Editing a minibinder against arsenate reductase

The target is arsenate reductase from Rhodocytophaga.

Target sequence, which may cover one domain of the protein: MDFNKDTVLIIYKGNSRSDKEGYGYASALKPHVHDIDVTKEPLTSTQIKEIADKLGVDVEALVDKESDIYKEEYTGMSFDASNWLNILSQKPGLLRTPIIFDGENGHIFESGRDVIKYGTTQKGM

Starting binder sequence: HRRRRELLRRARRALRRAAIQLQMALNNAQQQGRAGGAAAAGRDEETLQRRLQERLQQELQQNGLTNLDPDIQRILEEERRKYVRQIRQ

Structure prediction before any mutation:
Amino acid sequence: MDFNKDTVLIIYKGNSRSDKEGYGYASALKPHVHDIDVTKEPLTSTQIKEIADKLGVDVEALVDKESDIYKEEYTGMSFDASNWLNILSQKPGLLRTPIIFDGENGHIFESGRDVIKYGTTQKGM
Amino acid sequence: HRRRRELLRRARRALRRAAIQLQMALNNAQQQGRAGGAAAAGRDEETLQRRLQERLQQELQQNGLTNLDPDIQRILEEERRKYVRQIRQ
């Protein structure tokens, strides 16, 4: 994973209109873009662990508990980090997206609109 | 019939949830028992079929899916065997 200051790393779902709106804004933040559409290129457990570590969050914080997959199949289940890494690598739909690293600074956004709000606030400074 | 299809959908969901829980419990036991080998002993087919059936019964009871008709029960038995083969993989 590329977490350097000249690159924007964009982790998103290519089948999500909201994520693609955020992608559009995030891709203009730096001259180099590394994008990962997790619906076509699922993240490995190692990559998910790296993301969680760089964000400073537990792996479970990467789980989208508002997703239909979570509500249908995982509601009420308690797992450790190892289990969540396995699950997230196999079911990208459970991953909270978009996740954007502007250099080494990473954020989990609730929607592409939140990326846009973040970007316009930074520009207005 | 719509009612029967809905019961089957709910029963299949119960089995999927039971299989997820069993797989994660085996992962946890393997982590904790790696030095002792107890996790390997718990992965034989007969043991896994019994454990999955127990968890399925718990899920079915919690969701009010008692007294399922024989056709749904046969489908669940077939799918339970498939899940156990996947878990043993």
């Amino acid at each position: 994973m590329d977490f350097n200051k000249d690159t924007v790393l964009i982790i998103y779902k290519g089948n999500s209109r909201s994520d693609k709106e955020g992608y559009g804004y995030a891709s203009a933040l730096k001259p180099h873009v590394h994008d990962i559409d997790v619906t076509k290129e699922p993240l490995t457990s190692t990559q998910i662990k790296e993301i969680a570590d760089k964000l400073g969050v537990d792996v479970e914080a990467l789980v989208d508990k508002e997703s239909d997959i979570y509500k249908e199949e995982y509601t009420g289940m308690s797992f450790d980090a190892s289990n969540w890494l396995n699950i997230l690598s196999q079911k990208p739909g459970l991953l909270r997206t978009p996740i954007i690293f502007d250099g080494e600074n990473g954020h989990i956004f609730e929607s592409g609109r939140d990326v846009i709000k973040y970007g316009t606030t930074q520009k207005g400074m | 019939h719509r009612r029967r299809r809905e019961l089957l959908r709910r029963a299949r969901r119960a089995l999927r949830r039971a299989a997820i829980q069993l797989q994660m419990a085996l992962n946890n036991a393997q982590q904790q028992g790696r030095a002792g080998g107890a996790a390997a002993a718990g992965r034989d087919e007969e043991t896994l079929q019994r454990r999955l059936q127990e968890r399925l019964q718990q899920e079915l009871q919690q969701n009010g899916l008692t007294n399922l008709d024989p056709d749904i029960q046969r489908i669940l038995e077939e799918e339970r065997r498939k899940y156990v083969r996947q878990i043993r993989q």

Every structure and binding effect here is inferred by computation, and none is measured.

1. Given I20L, the model expects diminished binding. In the starting design, I20 sits on the binder's first helix and rests against target Y74 and M77. With leucine there, the binder cannot be placed on the target with confidence, so we have no new contacts to inspect. The two side chains are alike in size and greasiness but branch at different carbons, which suggests that this patch is sensitive to shape. The starting design remains the current lead.

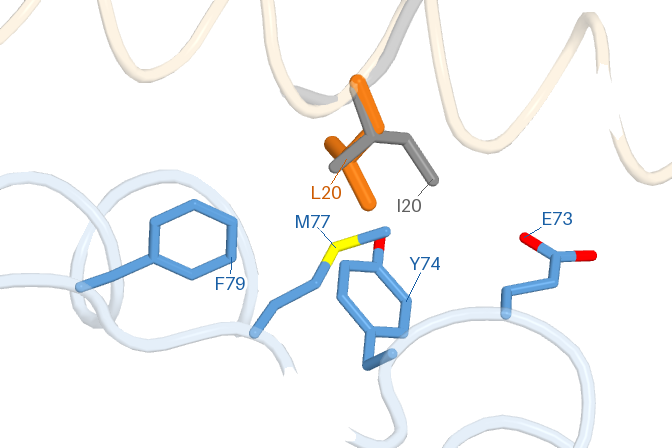
I20L is overlaid on the earlier pose, with the old side chain in gray, the new one in orange, and target E73, Y74, M77 and F79 in blue. Each close-up shows one of several predicted models, with close polar atoms joined by dashes; a bond that most other predictions lack is treated as absent in the text.

2. According to the structural model, R17S decreases binding to the target. Binder R17, about a turn back along the same helix, hydrogen bonds to the backbone of target E73 and T75 and lies against E73 and M77. The mutant has no reliable docking position. Serine can also donate a hydrogen bond, but it is probably too short to reach that backbone or cover the surface on the way. We keep arginine.

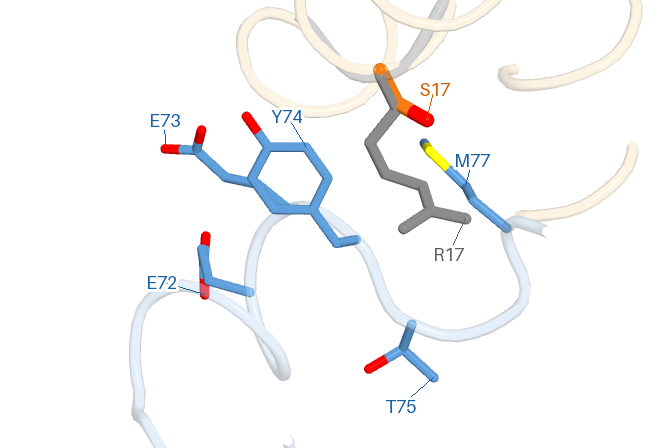
R17S is overlaid on the earlier pose beside target E72, E73, Y74, T75 and M77.

3. For the Q21R mutant, the predicted strength of binding grows. This first-helix position leans on target M77 both before and after the edit, so the contacts alone do not explain the gain. Arginine's longer chain may cover the methionine better, or its positive charge may suit a region of the target rich in acidic residues. The mutant becomes the current lead.

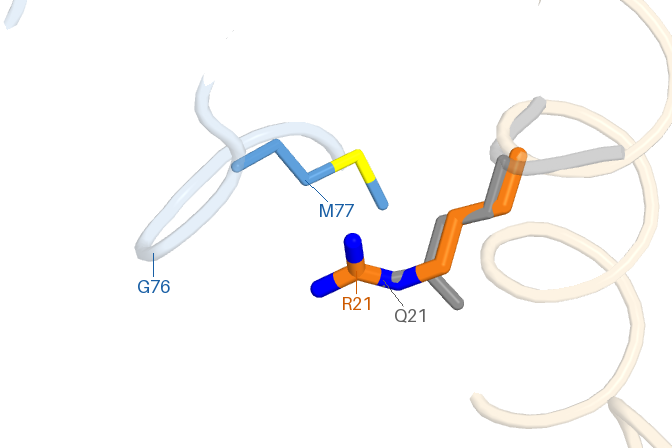
Q21R is shown with target G76 and M77.

4. Predicted affinity after N28L stands far below that of the current lead. Binder N28, farther along the first helix, makes a hydrogen bond to target N83, and with leucine the model finds no convincing complex. Leucine is roughly the same shape as asparagine but has no polar group on its side chain. A likely reading is that the target's amide needs a hydrogen-bonding partner here. N28 stays.

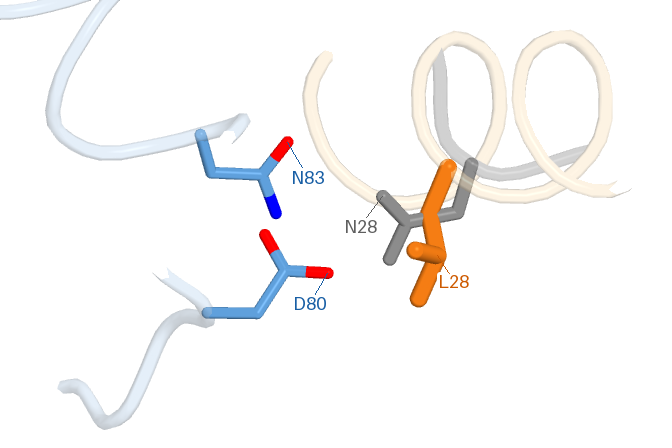
N28L is overlaid on the earlier pose near target D80 and N83.

5. The model suggests that R16L leaves affinity for the target much lower than before. From the first helix, R16 forms salt bridges with target E72 and E73 and also rests on E73. How the mutant would sit is uncertain. Leucine offers a hydrocarbon surface but neither the charge nor the reach of arginine, so it plausibly fails to satisfy these glutamates. The edit is dropped.

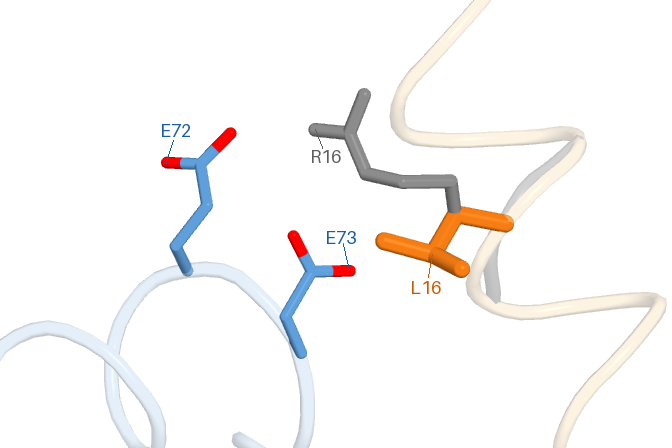
R16L is overlaid on the earlier pose next to target E72 and E73.

6. Given N27M, the model expects improved binding. The asparagine at this first-helix position only grazes target N83 and N86, whereas methionine settles against S82, N83 and N86. Those target residues are polar, but they still offer surface that a long, flexible side chain can follow, and the closer fit may account for the gain. N27M joins Q21R in the current lead.

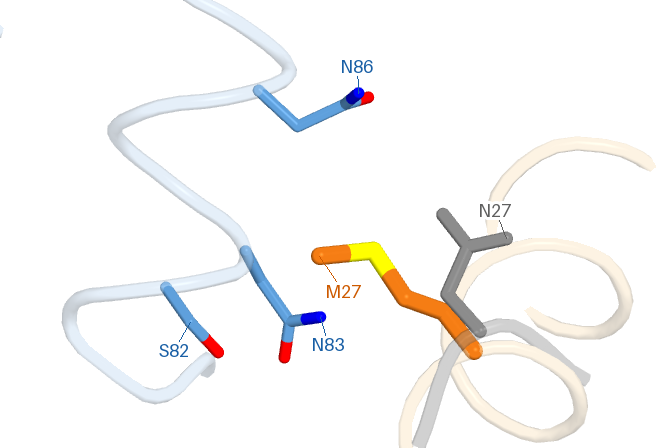
N27M is shown with target S82, N83 and N86.

7. According to the structural model, G42A leaves binding to the target essentially unaffected. The position is in the binder's second helix, and neither residue makes lasting contact with the target. Alanine generally favors a helix more than glycine does, but any such benefit does not show here. The current lead keeps G42.

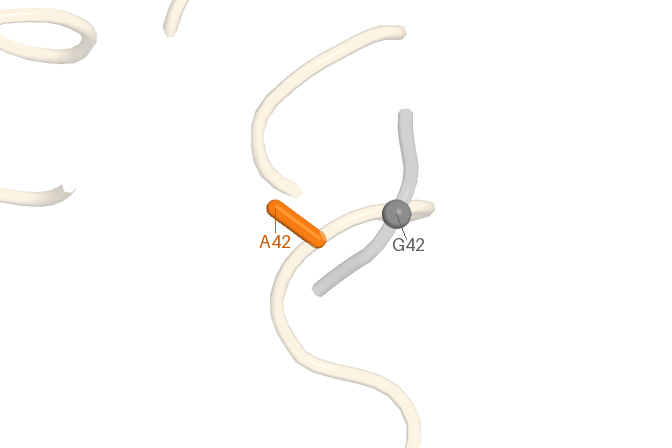
G42A is shown with no target residue close enough to draw.

8. For the R17L mutant, the computed strength of binding shrinks sharply. The edit removes the group that hydrogen bonds to the backbone of target E73 and T75, and no trustworthy arrangement of the complex emerges. Leucine could in principle still lie against target M77. Since both a small polar residue and a greasy one fall short here, we can infer that arginine's combination of length, hydrogen bonding and charge matters. R17 stays.

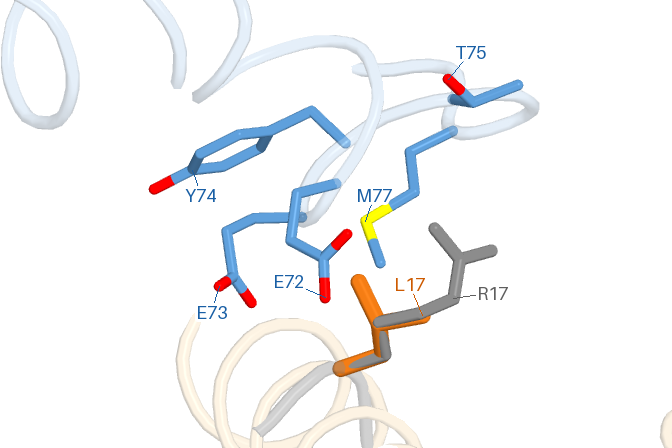
R17L is overlaid on the earlier pose beside target E72, E73, Y74, T75 and M77.

9. Modelled affinity after M24Y stands above that of the current lead. Binder M24, on the first helix, nestles against target F79, N83 and I87. Tyrosine keeps those partners and extends to target N86, which it both touches and hydrogen bonds to. An aromatic ring with a polar tip seems well suited to a hydrophobic patch edged by amides. The gain comes even though binder I20 loses contact with target F79, and binder M27 with target S82. We carry M24Y forward.

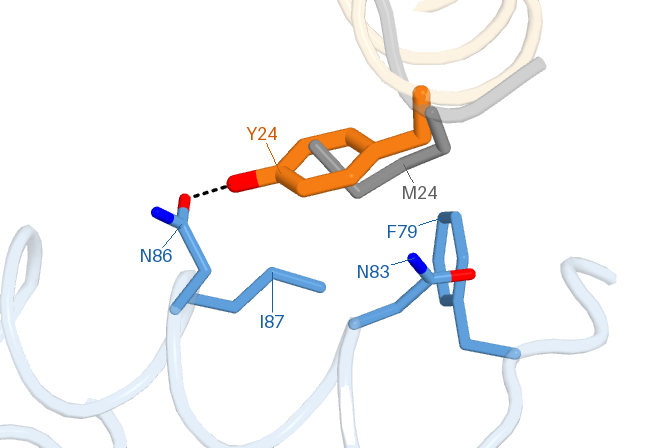
M24Y is shown with target F79, N83, N86 and I87.

10. The model suggests that H1S+Q31R+R55A leaves affinity higher than before. On the first helix, Q31 only brushes target S82, while R31 rests against it and forms a salt bridge with target D80. Binder positions 1, at the chain's start, and 55, in the third helix, have no steady target partner before or after. The new charge pair is the most visible explanation, but the edits arrive together and we cannot assign the credit to one. All three enter the current lead.

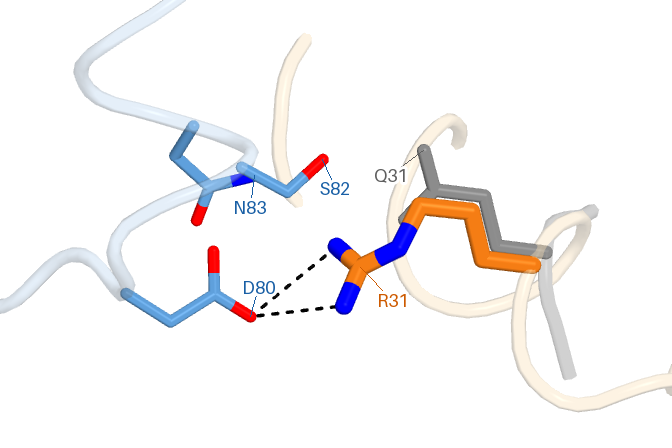
Q31R is shown with target D80, S82 and N83.

11. Given R34P, the model expects binding that is about unaltered. This residue lies in a binder loop after the first helix, and neither arginine nor proline engages the target consistently. Loops often accommodate proline's restricted backbone, and this particular positive charge appears dispensable. The edit is not carried forward.

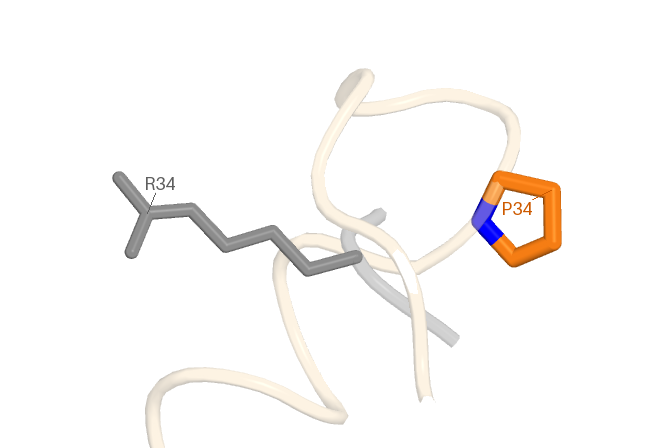
R34P is shown with the old binder overlaid on the new pose and no target residue close enough to draw.

12. According to the structural model, L52A makes little difference to binding. Position 52 belongs to the binder's third helix and holds no stable contact with the target in either form. Elsewhere, binder R17 picks up a hydrogen bond to the backbone of target E72, so an added contact need not bring a better overall result. We keep L52.

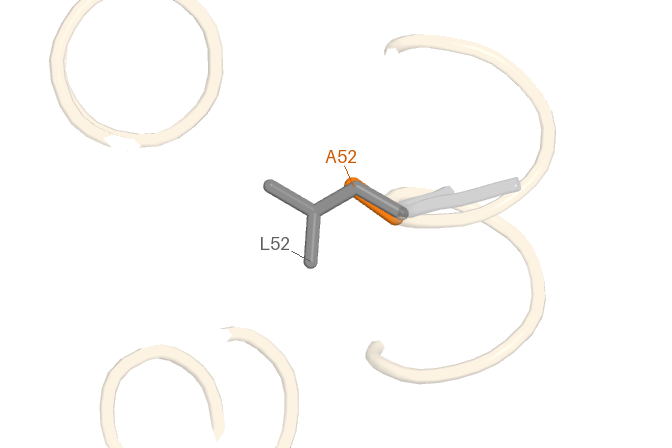
L52A is shown with no target residue within drawing range.

13. For the Q23K+Q30E+T66E mutant, the predicted strength of binding persists at about the same level. Binder Q23, on the first helix, skims target N86, and lysine skims both N86 and Q90. Binder positions 30, on that helix, and 66, in a loop, form no lasting target contacts either way. The new charges seem to find no firm partners on the target, and the current lead is unchanged.

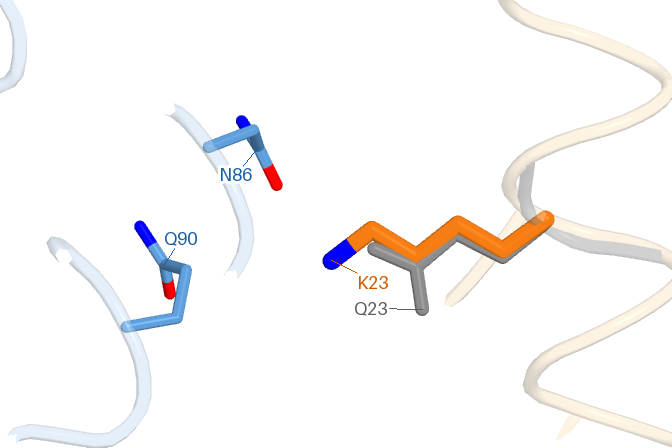
The Q23K edit of this mutant is shown with target N86 and Q90.

14. Computed affinity after Q23K alone stands roughly level with that of the current lead. Again, a glancing contact with target N86 becomes a glancing contact with N86 and Q90. Seeing the edit by itself makes it unlikely that the glutamates in the previous mutant mask a benefit from lysine. This position appears to lie on the rim of the interface, and Q23 stays.

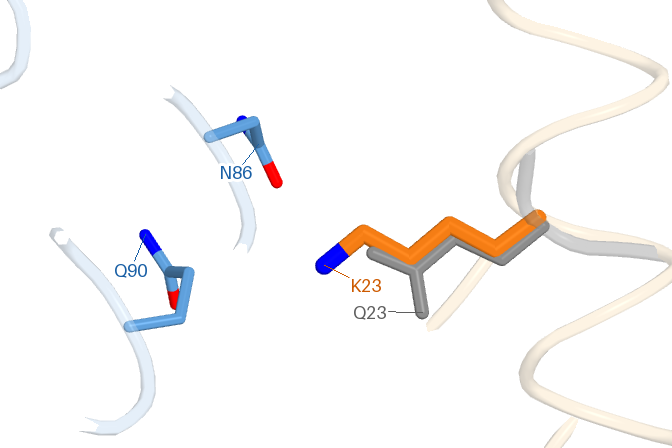
Q23K on its own is shown with target N86 and Q90.

15. The model suggests that R16F+R21I+R31N leaves affinity far lower than before. In the current lead, R16 pairs with target E73, R21 lies on target M77, and R31 pairs with target D80 while touching S82. Without these first-helix arginines, the binder has no dependable placement. Losing charge pairs at both ends of the site is a plausible cause, in keeping with R16L, although each edit's share is unknown. None is kept.

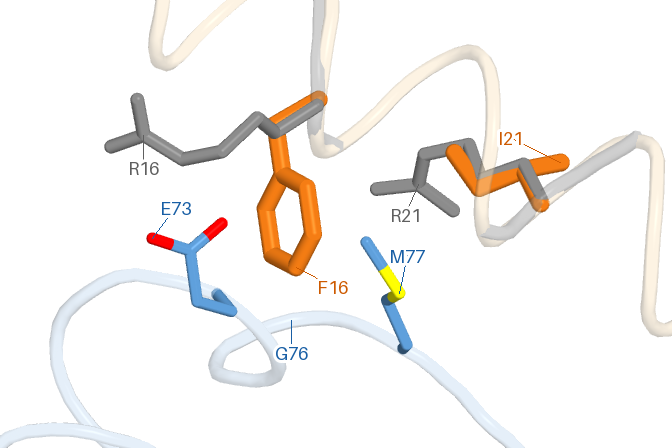
R16F and R21I are overlaid on the earlier pose near target E73, G76 and M77.

16. Given R21N, the model expects diminished binding. Asparagine still touches target M77, just as arginine does, so no lost partner explains the drop. Arginine now outperforms both glutamine and asparagine at this position. That fits a preference for length, positive charge or both, and these mutants cannot tell the possibilities apart. We keep R21.

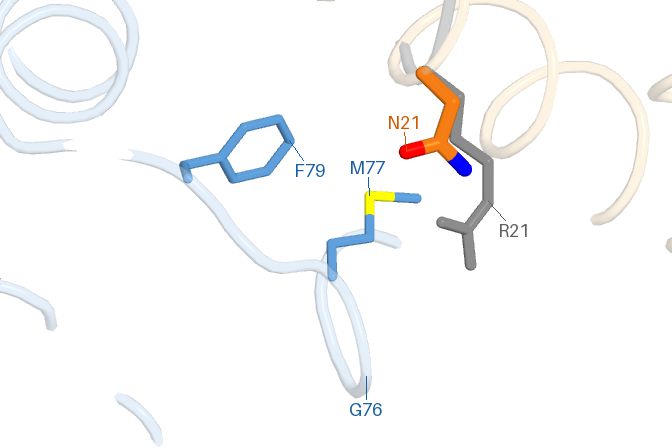
R21N is shown with target G76, M77 and F79.

17. According to the structural model, Q23K+Y24L+R31Q greatly decreases binding. L24 still meets target F79, N83 and I87 but lacks tyrosine's hold on N86. Q31 gives up the salt bridge to target D80 and the contact with S82, and hydrogen bonds to N86 instead, while binder K23 has no steady partner. Binder M27 gains contact with target Q90, and binder N28 a hydrogen bond to target N86. Farther away, binder R13 loses its packing and salt bridge with target E72, and binder R17 its hydrogen bond to the backbone of target E73, as though the helix has shifted. Since Q23K alone is about neutral, suspicion falls on the other two edits, singly or together. The current lead stands.

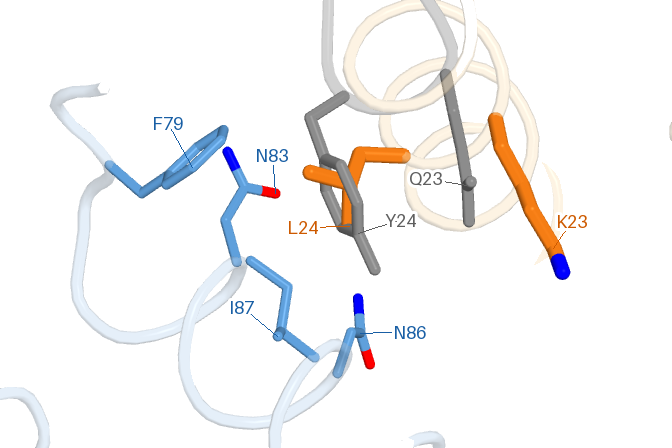
Y24L and Q23K are shown with target F79, N83, N86 and I87.

18. Predicted affinity after I20E stands far below that of the current lead. Binder I20 is by now tucked against target E73, Y74 and M77, and the glutamate mutant cannot be docked with any certainty. A negative charge here would probably be costly to bury against tyrosine and methionine, and target E73 could repel it. Together with I20L, this points to a need for both nonpolar character and a particular shape. I20 stays.

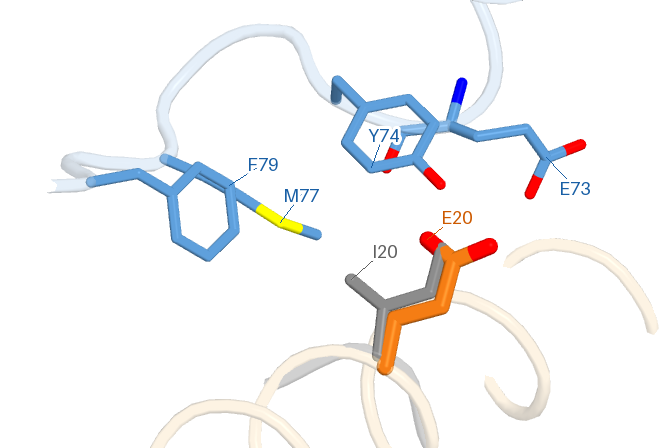
I20E is overlaid on the earlier pose beside target E73, Y74, M77 and F79.

19. The model suggests that I20P+Q23D+Y24V leaves affinity much lower than before. The edits replace the isoleucine resting on target E73, Y74 and M77, the glutamine brushing target N86, and the tyrosine spanning target F79, N83, N86 and I87. No credible bound arrangement results. Proline may kink the first helix, aspartate and valine are poor helix formers, and valine lacks tyrosine's reach and hydroxyl. We cannot separate these effects, and the mutant is set aside.

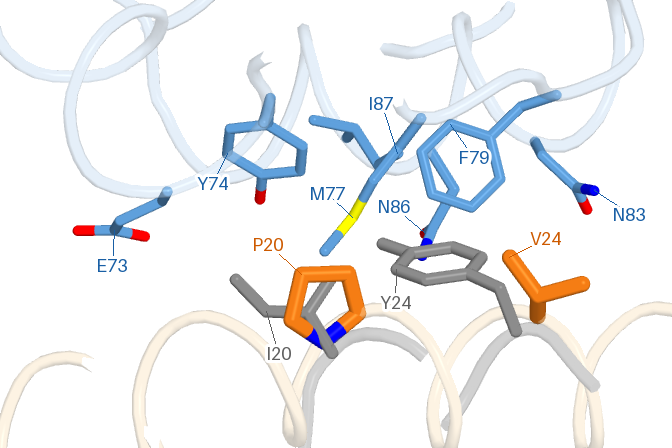
Y24V and I20P are shown with target E73, Y74, M77, F79, N83, N86 and I87.

The best design overall is mutant 10, which carries H1S+Q21R+M24Y+N27M+Q31R+R55A relative to the start. It is predicted to bind far better than the starting design, and its interface is modelled with confidence.

Final binder sequence: SRRRRELLRRARRALRRAAIRLQYALMNAQRQGRAGGAAAAGRDEETLQRRLQEALQQELQQNGLTNLDPDIQRILEEERRKYVRQIRQ

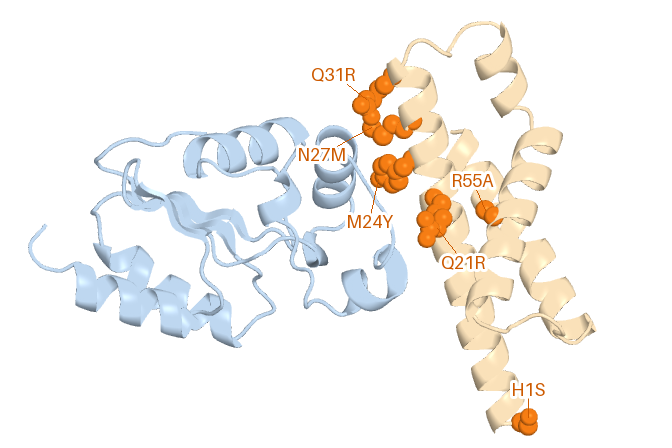
The whole final complex is shown with the target in pale blue, the binder in pale orange, and the side chains that differ from the start as orange spheres.

So what does this target want from a binder? The predictions favor one helical face with a largely nonpolar middle and arginines toward both ends. At one end, binder R13 and R16 pair with target E72 and E73, while binder R17 reaches the target backbone at E73 and T75. At the other, binder R31 pairs with target D80. The case is firmest for R16 and R17, because R13 is never edited and position 31 changes only alongside others.

Between those ends, the predictions favor isoleucine at binder position 20, against target Y74 and M77, and arginine over an amide at position 21. They favor tyrosine at 24, where it covers target F79 and I87 and hydrogen bonds to N86. Just beyond, they favor a flexible methionine at 27 against target N86, and asparagine at 28 as a hydrogen-bonding partner for target N83.

The predictions argue against trading the polar side chains at binder positions 16, 17 and 28 for leucine, against shortening 17 or 21, and against an acidic or differently branched residue at 20. Edits at the rim or away from the target, such as Q23K, R34P, G42A and L52A, change little. The expected gains come with longer or larger side chains on the binding face that leave its existing salt bridges, hydrogen bonds and central packing largely in place.